# Mutating a minibinder against UPF0178 protein THS5294_00270

Target, UPF0178 protein THS5294_00270 from Alphaproteobacteria: MRRILVDADACPVKPEIYKVAYRTNVPVVLVSNSYLRLPAHPLLSQLVVSDGFDAADDKLVEMCTPRDVVITSDILLAERVLGKEAAALDPKGSEFTSASIGSAVATRAIMADVRAGLEGMTAGGSKPFSDRDRSAFLNALDRVLVRLSR

Starting binder, 93 residues: SKEMRREMRKMKKQLIFVMRNFAKMGREEMKEIVREFLGGMTAKKQKKMYRMIRFLMAQILKRRDDEKMKKTADVFFEIMEMLIAEQEEKEGQ

In silico complex, binder last:
Amino acid sequence: MRRILVDADACPVKPEIYKVAYRTNVPVVLVSNSYLRLPAHPLLSQLVVSDGFDAADDKLVEMCTPRDVVITSDILLAERVLGKEAAALDPKGSEFTSASIGSAVATRAIMADVRAGLEGMTAGGSKPFSDRDRSAFLNALDRVLVRLSR
Amino acid sequence: SKEMRREMRKMKKQLIFVMRNFAKMGREEMKEIVREFLGGMTAKKQKKMYRMIRFLMAQILKRRDDEKMKKTADVFFEIMEMLIAEQEEKEGQ
């Protein structure tokens, strides 16, 4: 049984996740260290974990299976999730893969993200999550769920 | 703020990942990646990036007894210092 598991504390694409889940009839489990207000829907559930360092990450890794996709921007969590043979998808629509995660390409991409984050802090934080990013995520999640259905 | 702390935590995790990959690379490959990272900036902006990354790495290493990561970070900062000095020289000409 396929599931969408969400690293939920700062996930910017919850509405997009719900939209895909409703259409595909795939359950969503949002894991966070604080209570979230969710739409009332049978497919949506949450797991609130303690405030411990990495408690949400540890729970996501523990519960994930090869039939699951984990939504996260956390590269260390993604690495652990891939070690469980689950899929890992970034909110901007990039899928993490075992082949690419330890490469120079991945290193350059992460360094670019670090630069953008640091520039945002000094420039007043002008890096909004665009409609283009949301569309890319929707398409990527669809592709992953189709793959997991096979 | 909560949002700033969350973003800082994310960047620390990204830097841990990067340092582990750098530890598997030769110096020249690391230098090319750092040059790309610094590209298009003034030396003043590069120095700001250096200070911010040094601050984050100090926090990471304070919590970790990881000599390999410490040595890799030393090489990374040495490369940054060298490239920033090159940029300063260009700007002074």

The site combined a largely nonpolar helical face (target I110, M111, V114, L118 and M121) with an acidic patch (target D54, D57 and D74). The binder's first helix spanned both, while its second and third lay against the target between R108 and T122. All structures and binding effects described here were computed, not measured.

## Mutant 1

The first mutation was F to E at position 37, in the binder's second helix. F37 had rested against target M111 and R115, with a backbone hydrogen bond to R115.

Predicted stability was essentially unchanged, and the starting design was retained. E37 touched target R108 and M111 and kept the backbone bond, while binder L38 gained contact with M111 and R115, perhaps compensating for the missing ring.

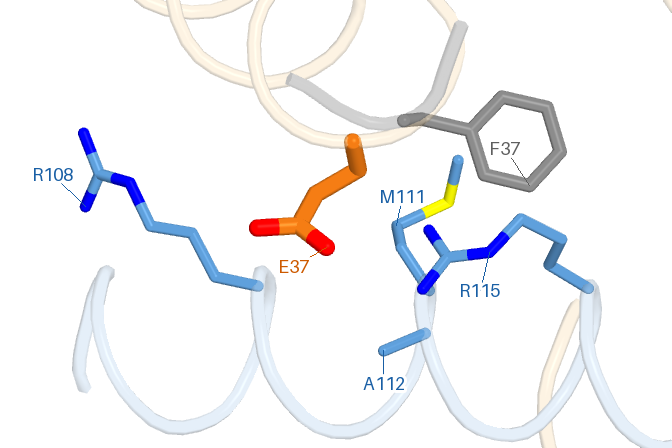
F to E at position 37, with the old side chain gray, the new one orange, and target R108, M111 and R115 blue. Throughout, dashed lines are the polar contacts of just the one model drawn; the text goes by what most predictions agree on, which may be fewer bonds.

## Mutant 2

Two first-helix mutations came together: M to L at position 11 and F to Y at position 17. M11 had touched target G117, L118 and M121; F17 had lain against target I75, I101, A106 and I110.

The pair was predicted to stabilize the complex and became the best design so far. L11 met target V114 and L118. Y17 kept most of the ring's contacts, reached target E79 and hydrogen-bonded to the backbone of target G102. Anchoring the ring through a hydroxyl may have helped, but neither mutation was tested alone.

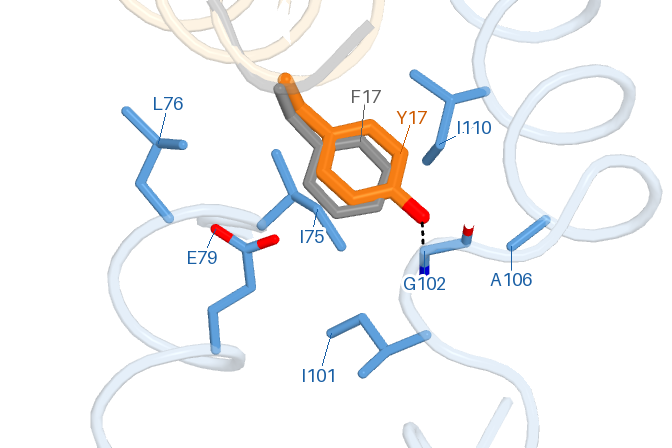
F to Y at position 17, among target I75, E79, G102, A106 and I110.

## Mutant 3

K to H at position 13 replaced a first-helix lysine that formed salt bridges with target D54, D57 and D74 and touched L76.

This mutation was predicted to stabilize the complex and was carried forward. H13 hydrogen-bonded to target D74 and stayed against L76, while binder R9 took up salt bridges with D57 and D74. Histidine may have fitted the patch while leaving charge pairing to the nearby arginine.

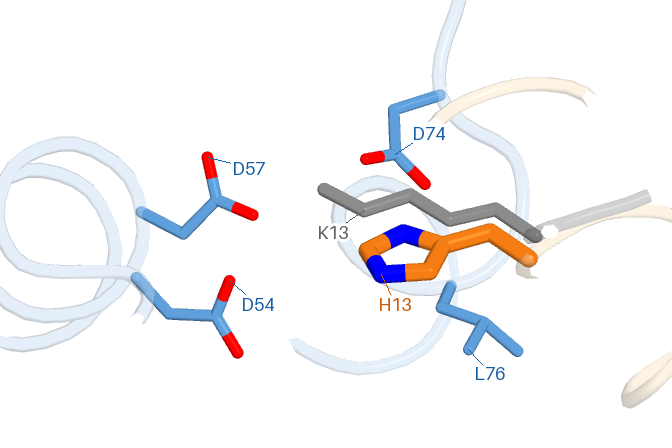
K to H at position 13, beside target D54, D57, D74 and L76.

## Mutant 4

E to Q at position 7 accompanied the reversal H to K at position 13, both in the first helix. E7 had no lasting target contact; H13 had bonded to target D74.

The combination was predicted to destabilize the complex and was dropped. Q7 only grazed target S126. K13 regained its salt bridges, but binder R9 lost its bridge to target D74, suggesting again that the two positive side chains competed.

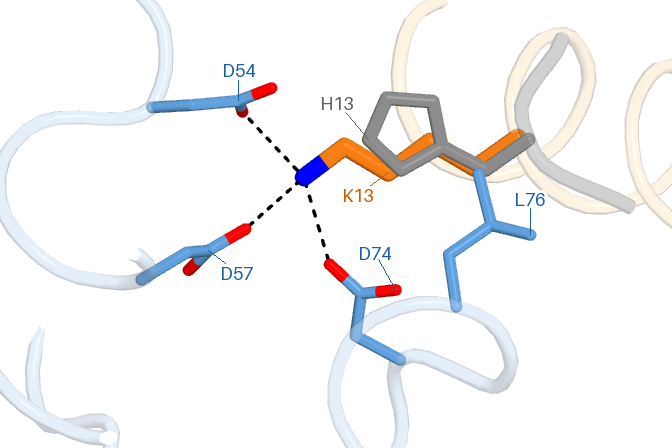
H to K at position 13, facing target D54, D57 and D74.

## Mutant 5

Q to L at position 14 altered a first-helix residue lying against target I110 and V114.

Leucine was predicted to destabilize the complex greatly, so Q14 stayed. L14 added contacts with target I75 and D113, but binder L11, Y17 and V18 lost target L118, A106 and T107, respectively. A branched, nonpolar side chain beside acidic D113 may have unsettled the helix.

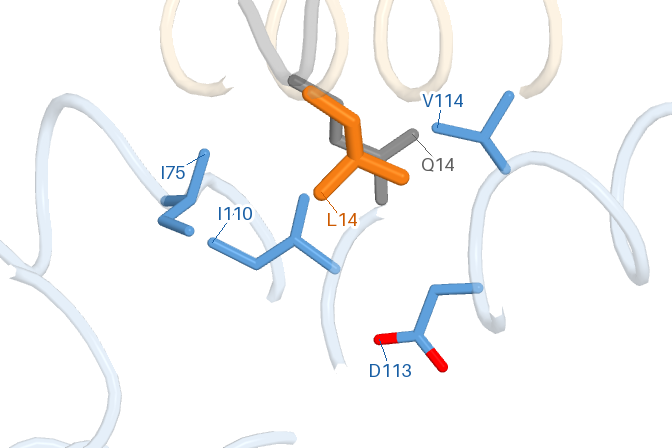
Q to L at position 14, near target I75, I110, D113 and V114.

## Mutant 6

This mutant combined K to H at position 10, in the first helix, with R to Y at position 64, in a loop. K10 had brushed target S73, and R64 had no consistent partner.

Together they were predicted to stabilize the complex, giving a new best design so far. H10 lightly touched target S73 and D74, and Y64 hydrogen-bonded to target D54. Binder H13 also bonded to D54, while binder K12 and L15 reached target F53 and V114. The benefit may have come from a better-seated first helix, though neither mutation could be singled out.

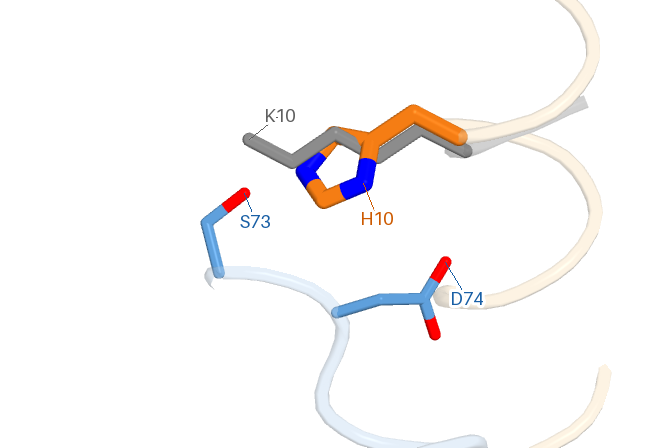
K to H at position 10, next to target S73 and D74.

## Mutant 7

V to Y at position 18 was paired with M to L at position 25. First-helix V18 had contacted target T107, I110 and M111; M25, in the following loop, had touched target A104 and T107.

A large destabilization was predicted, and both were discarded. Y18 lost target I110, L25 made no lasting contact, and binder F22 left target T107. Tyrosine may have been too bulky, or leucine too short in reach.

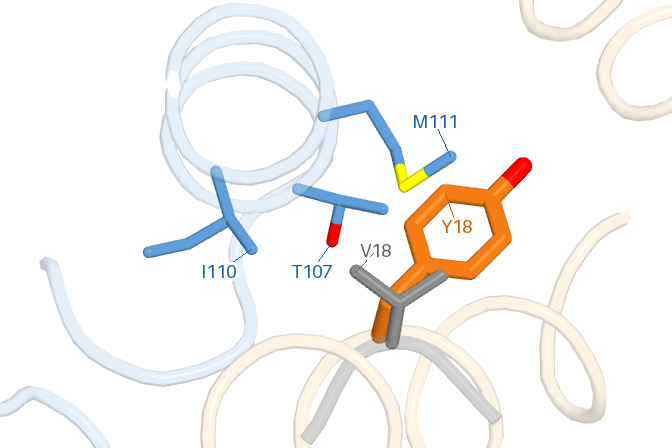
V to Y at position 18, with target T107, I110 and M111.

## Mutant 8

Next came R to M at position 9 and H to Y at position 10, in the first helix. R9 had lain against target F53, bonded to its backbone and formed salt bridges with D54 and D57. H10 had skimmed target S73 and D74.

The mutant was predicted to destabilize the complex severely and was set aside. Y10 reached target S73, D90, K92 and F129, hydrogen-bonding to D90, but M9 merely grazed target A10. Binder H13 also lost its bonds to target D54 and D74. Disrupting the polar network probably outweighed the new contacts.

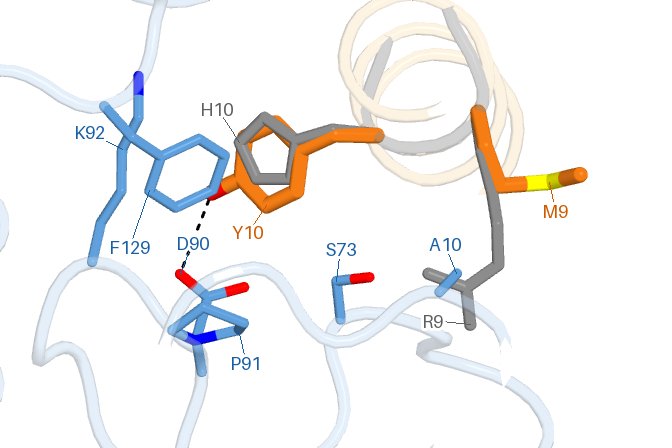
R to M at position 9 and H to Y at position 10, with the old binder overlaid on the new pose, near target A10, S73, D90, K92 and F129.

## Mutant 9

R to K at position 9 exchanged the same arginine, the partner of target F53, D54 and D57.

The prediction hardly moved, and R9 remained. K9 preserved the interactions with target F53 and D57, though not D54, suggesting that positive charge mattered more than arginine's particular shape.

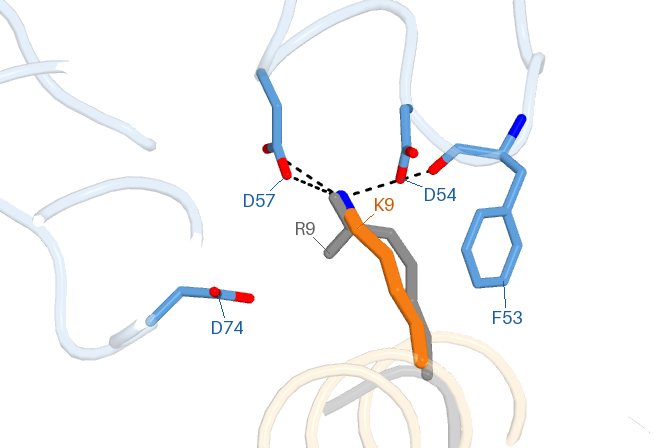
R to K at position 9, beside target F53, D54 and D57.

## Mutant 10

L to I at position 11 was combined with R to W at position 63, in the third helix. L11 had nestled among target V114, G117, L118 and M121; R63 had touched target F53.

These mutations were predicted to destabilize the complex and were not kept. I11 retained only target G117 and L118, and neither W63 nor binder K12 held on to target F53. Poorer packing at either site could have been responsible.

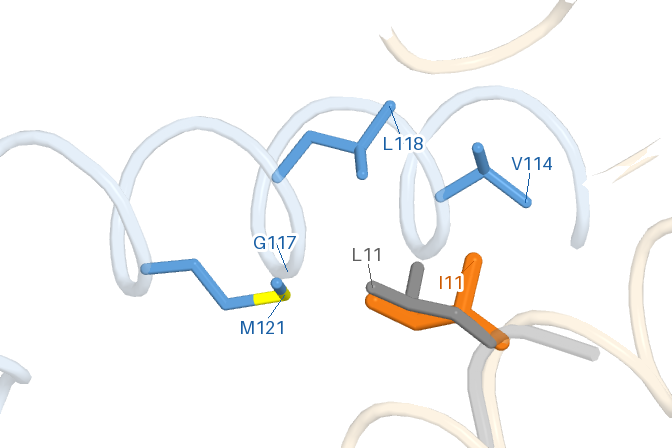
L to I at position 11, among target V114, G117, L118 and M121.

## Mutant 11

K to H at position 48 changed a third-helix residue that only just reached target T122.

No appreciable effect was predicted, so the best design so far stood. H48 touched T122 just as faintly, as might be expected at the interface's edge.

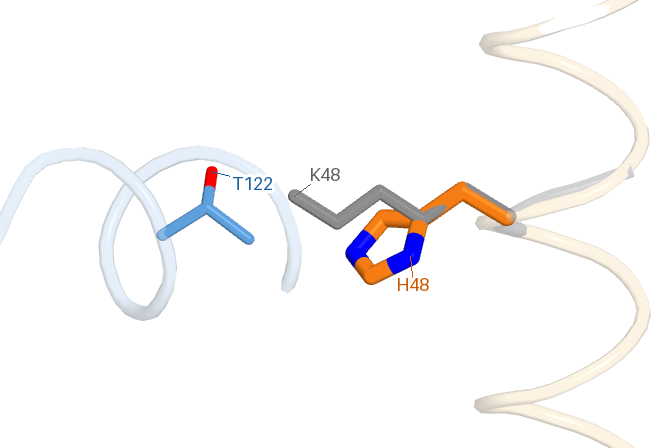
K to H at position 48, near target T122.

## Mutant 12

Y to W at position 17 came with Y to N at position 64. Y17 had contacted target I75, A106 and I110 and bonded to the G102 backbone; Y64 had bonded to target D54.

The pair was predicted to destabilize the complex sharply and was dropped. Both hydrogen bonds disappeared. W17 gained target I101 and T107, but binder K12, L15 and V18 each lost contacts, so the larger ring may have displaced the first helix.

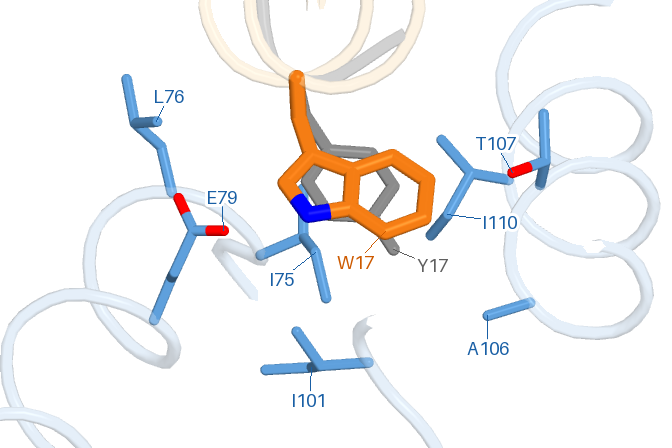
Y to W at position 17, among target I75, I101, A106, T107 and I110.

## Mutant 13

Y to I at position 64 changed only the loop residue bonded to target D54.

Predicted stability stayed about level, and Y64 was retained. I64 had no persistent target contact, so the bond appeared dispensable. That pointed toward W17 as the problem in mutant 12, although N64 was never tested alone.

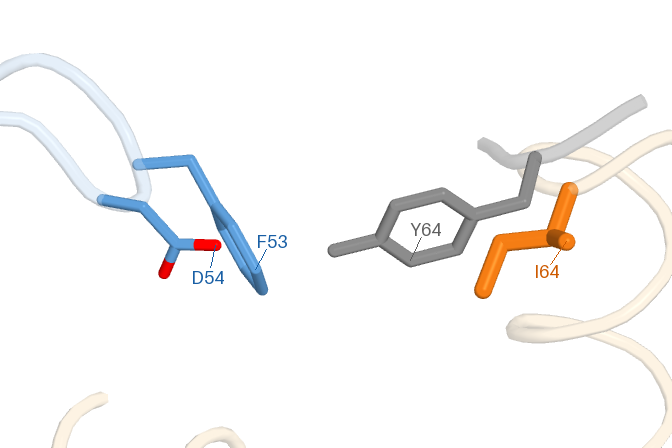
Y to I at position 64, with target F53 and D54.

## Mutant 14

Q to R at position 14 was joined by F to T at position 37. Q14 had touched target I110 and V114, and F37 target M111 and R115.

The combination was predicted to destabilize the complex and was discarded. R14 added contact with target D113 without a salt bridge, while T37 kept its predecessor's partners and backbone bond. The contacts did not explain the loss, though mutants 1 and 5 made position 14 the likelier cause.

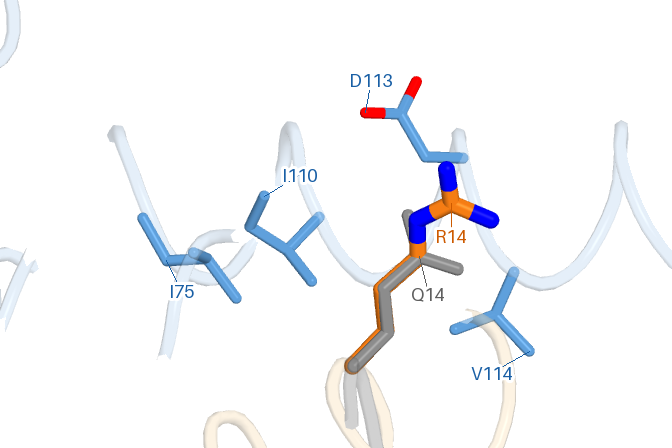
Q to R at position 14, near target I110, D113 and V114.

## Mutant 15

K to L at position 12 and F to Y at position 22 altered first-helix residues touching target F53 and T107, respectively.

The predicted effect was roughly neutral, and neither was adopted. L12 still met F53, suggesting that an aliphatic chain sufficed. Y22 lost T107, but binder N21 picked it up, possibly compensating.

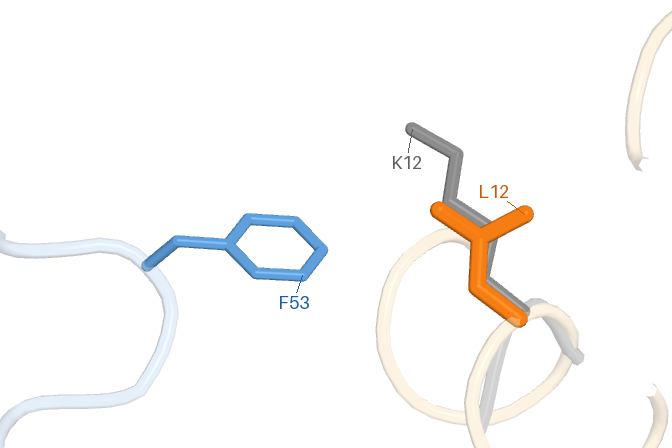
K to L at position 12, against target F53.

## The best design and what the target favors

Mutant 6 was the best overall, with a complex predicted to be far more stable than the starting one. It carried H10, L11, H13, Y17 and Y64.

Final binder: SKEMRREMRHLKHQLIYVMRNFAKMGREEMKEIVREFLGGMTAKKQKKMYRMIRFLMAQILKRYDDEKMKKTADVFFEIMEMLIAEQEEKEGQ

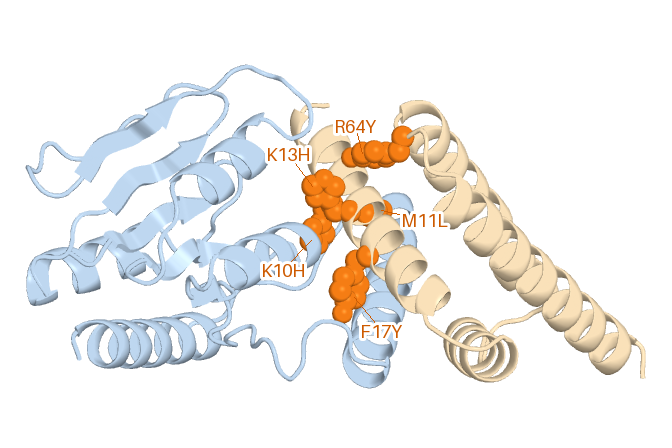
The final complex, with the target pale blue, the binder pale orange and side chains that differ from the start as orange spheres.

The predictions favored an interface carried by the binder's first helix. Facing the target's acidic patch, they preferred a positive side chain at position 9 with histidine, rather than lysine, at 13. Along the nonpolar face, the favored binder combination was leucine at 11, glutamine at 14, a compact valine at 18, and a tyrosine at 17 able to bond to the target backbone. Binder positions 12, 22, 37, 48 and 64 tolerated some substitution.

The predictions argued most directly against leucine at binder position 14. On the less certain evidence of paired mutations, they also disfavored losing the charge at 9, isoleucine at 11, arginine at 14, and bulkier side chains at 17 or 18.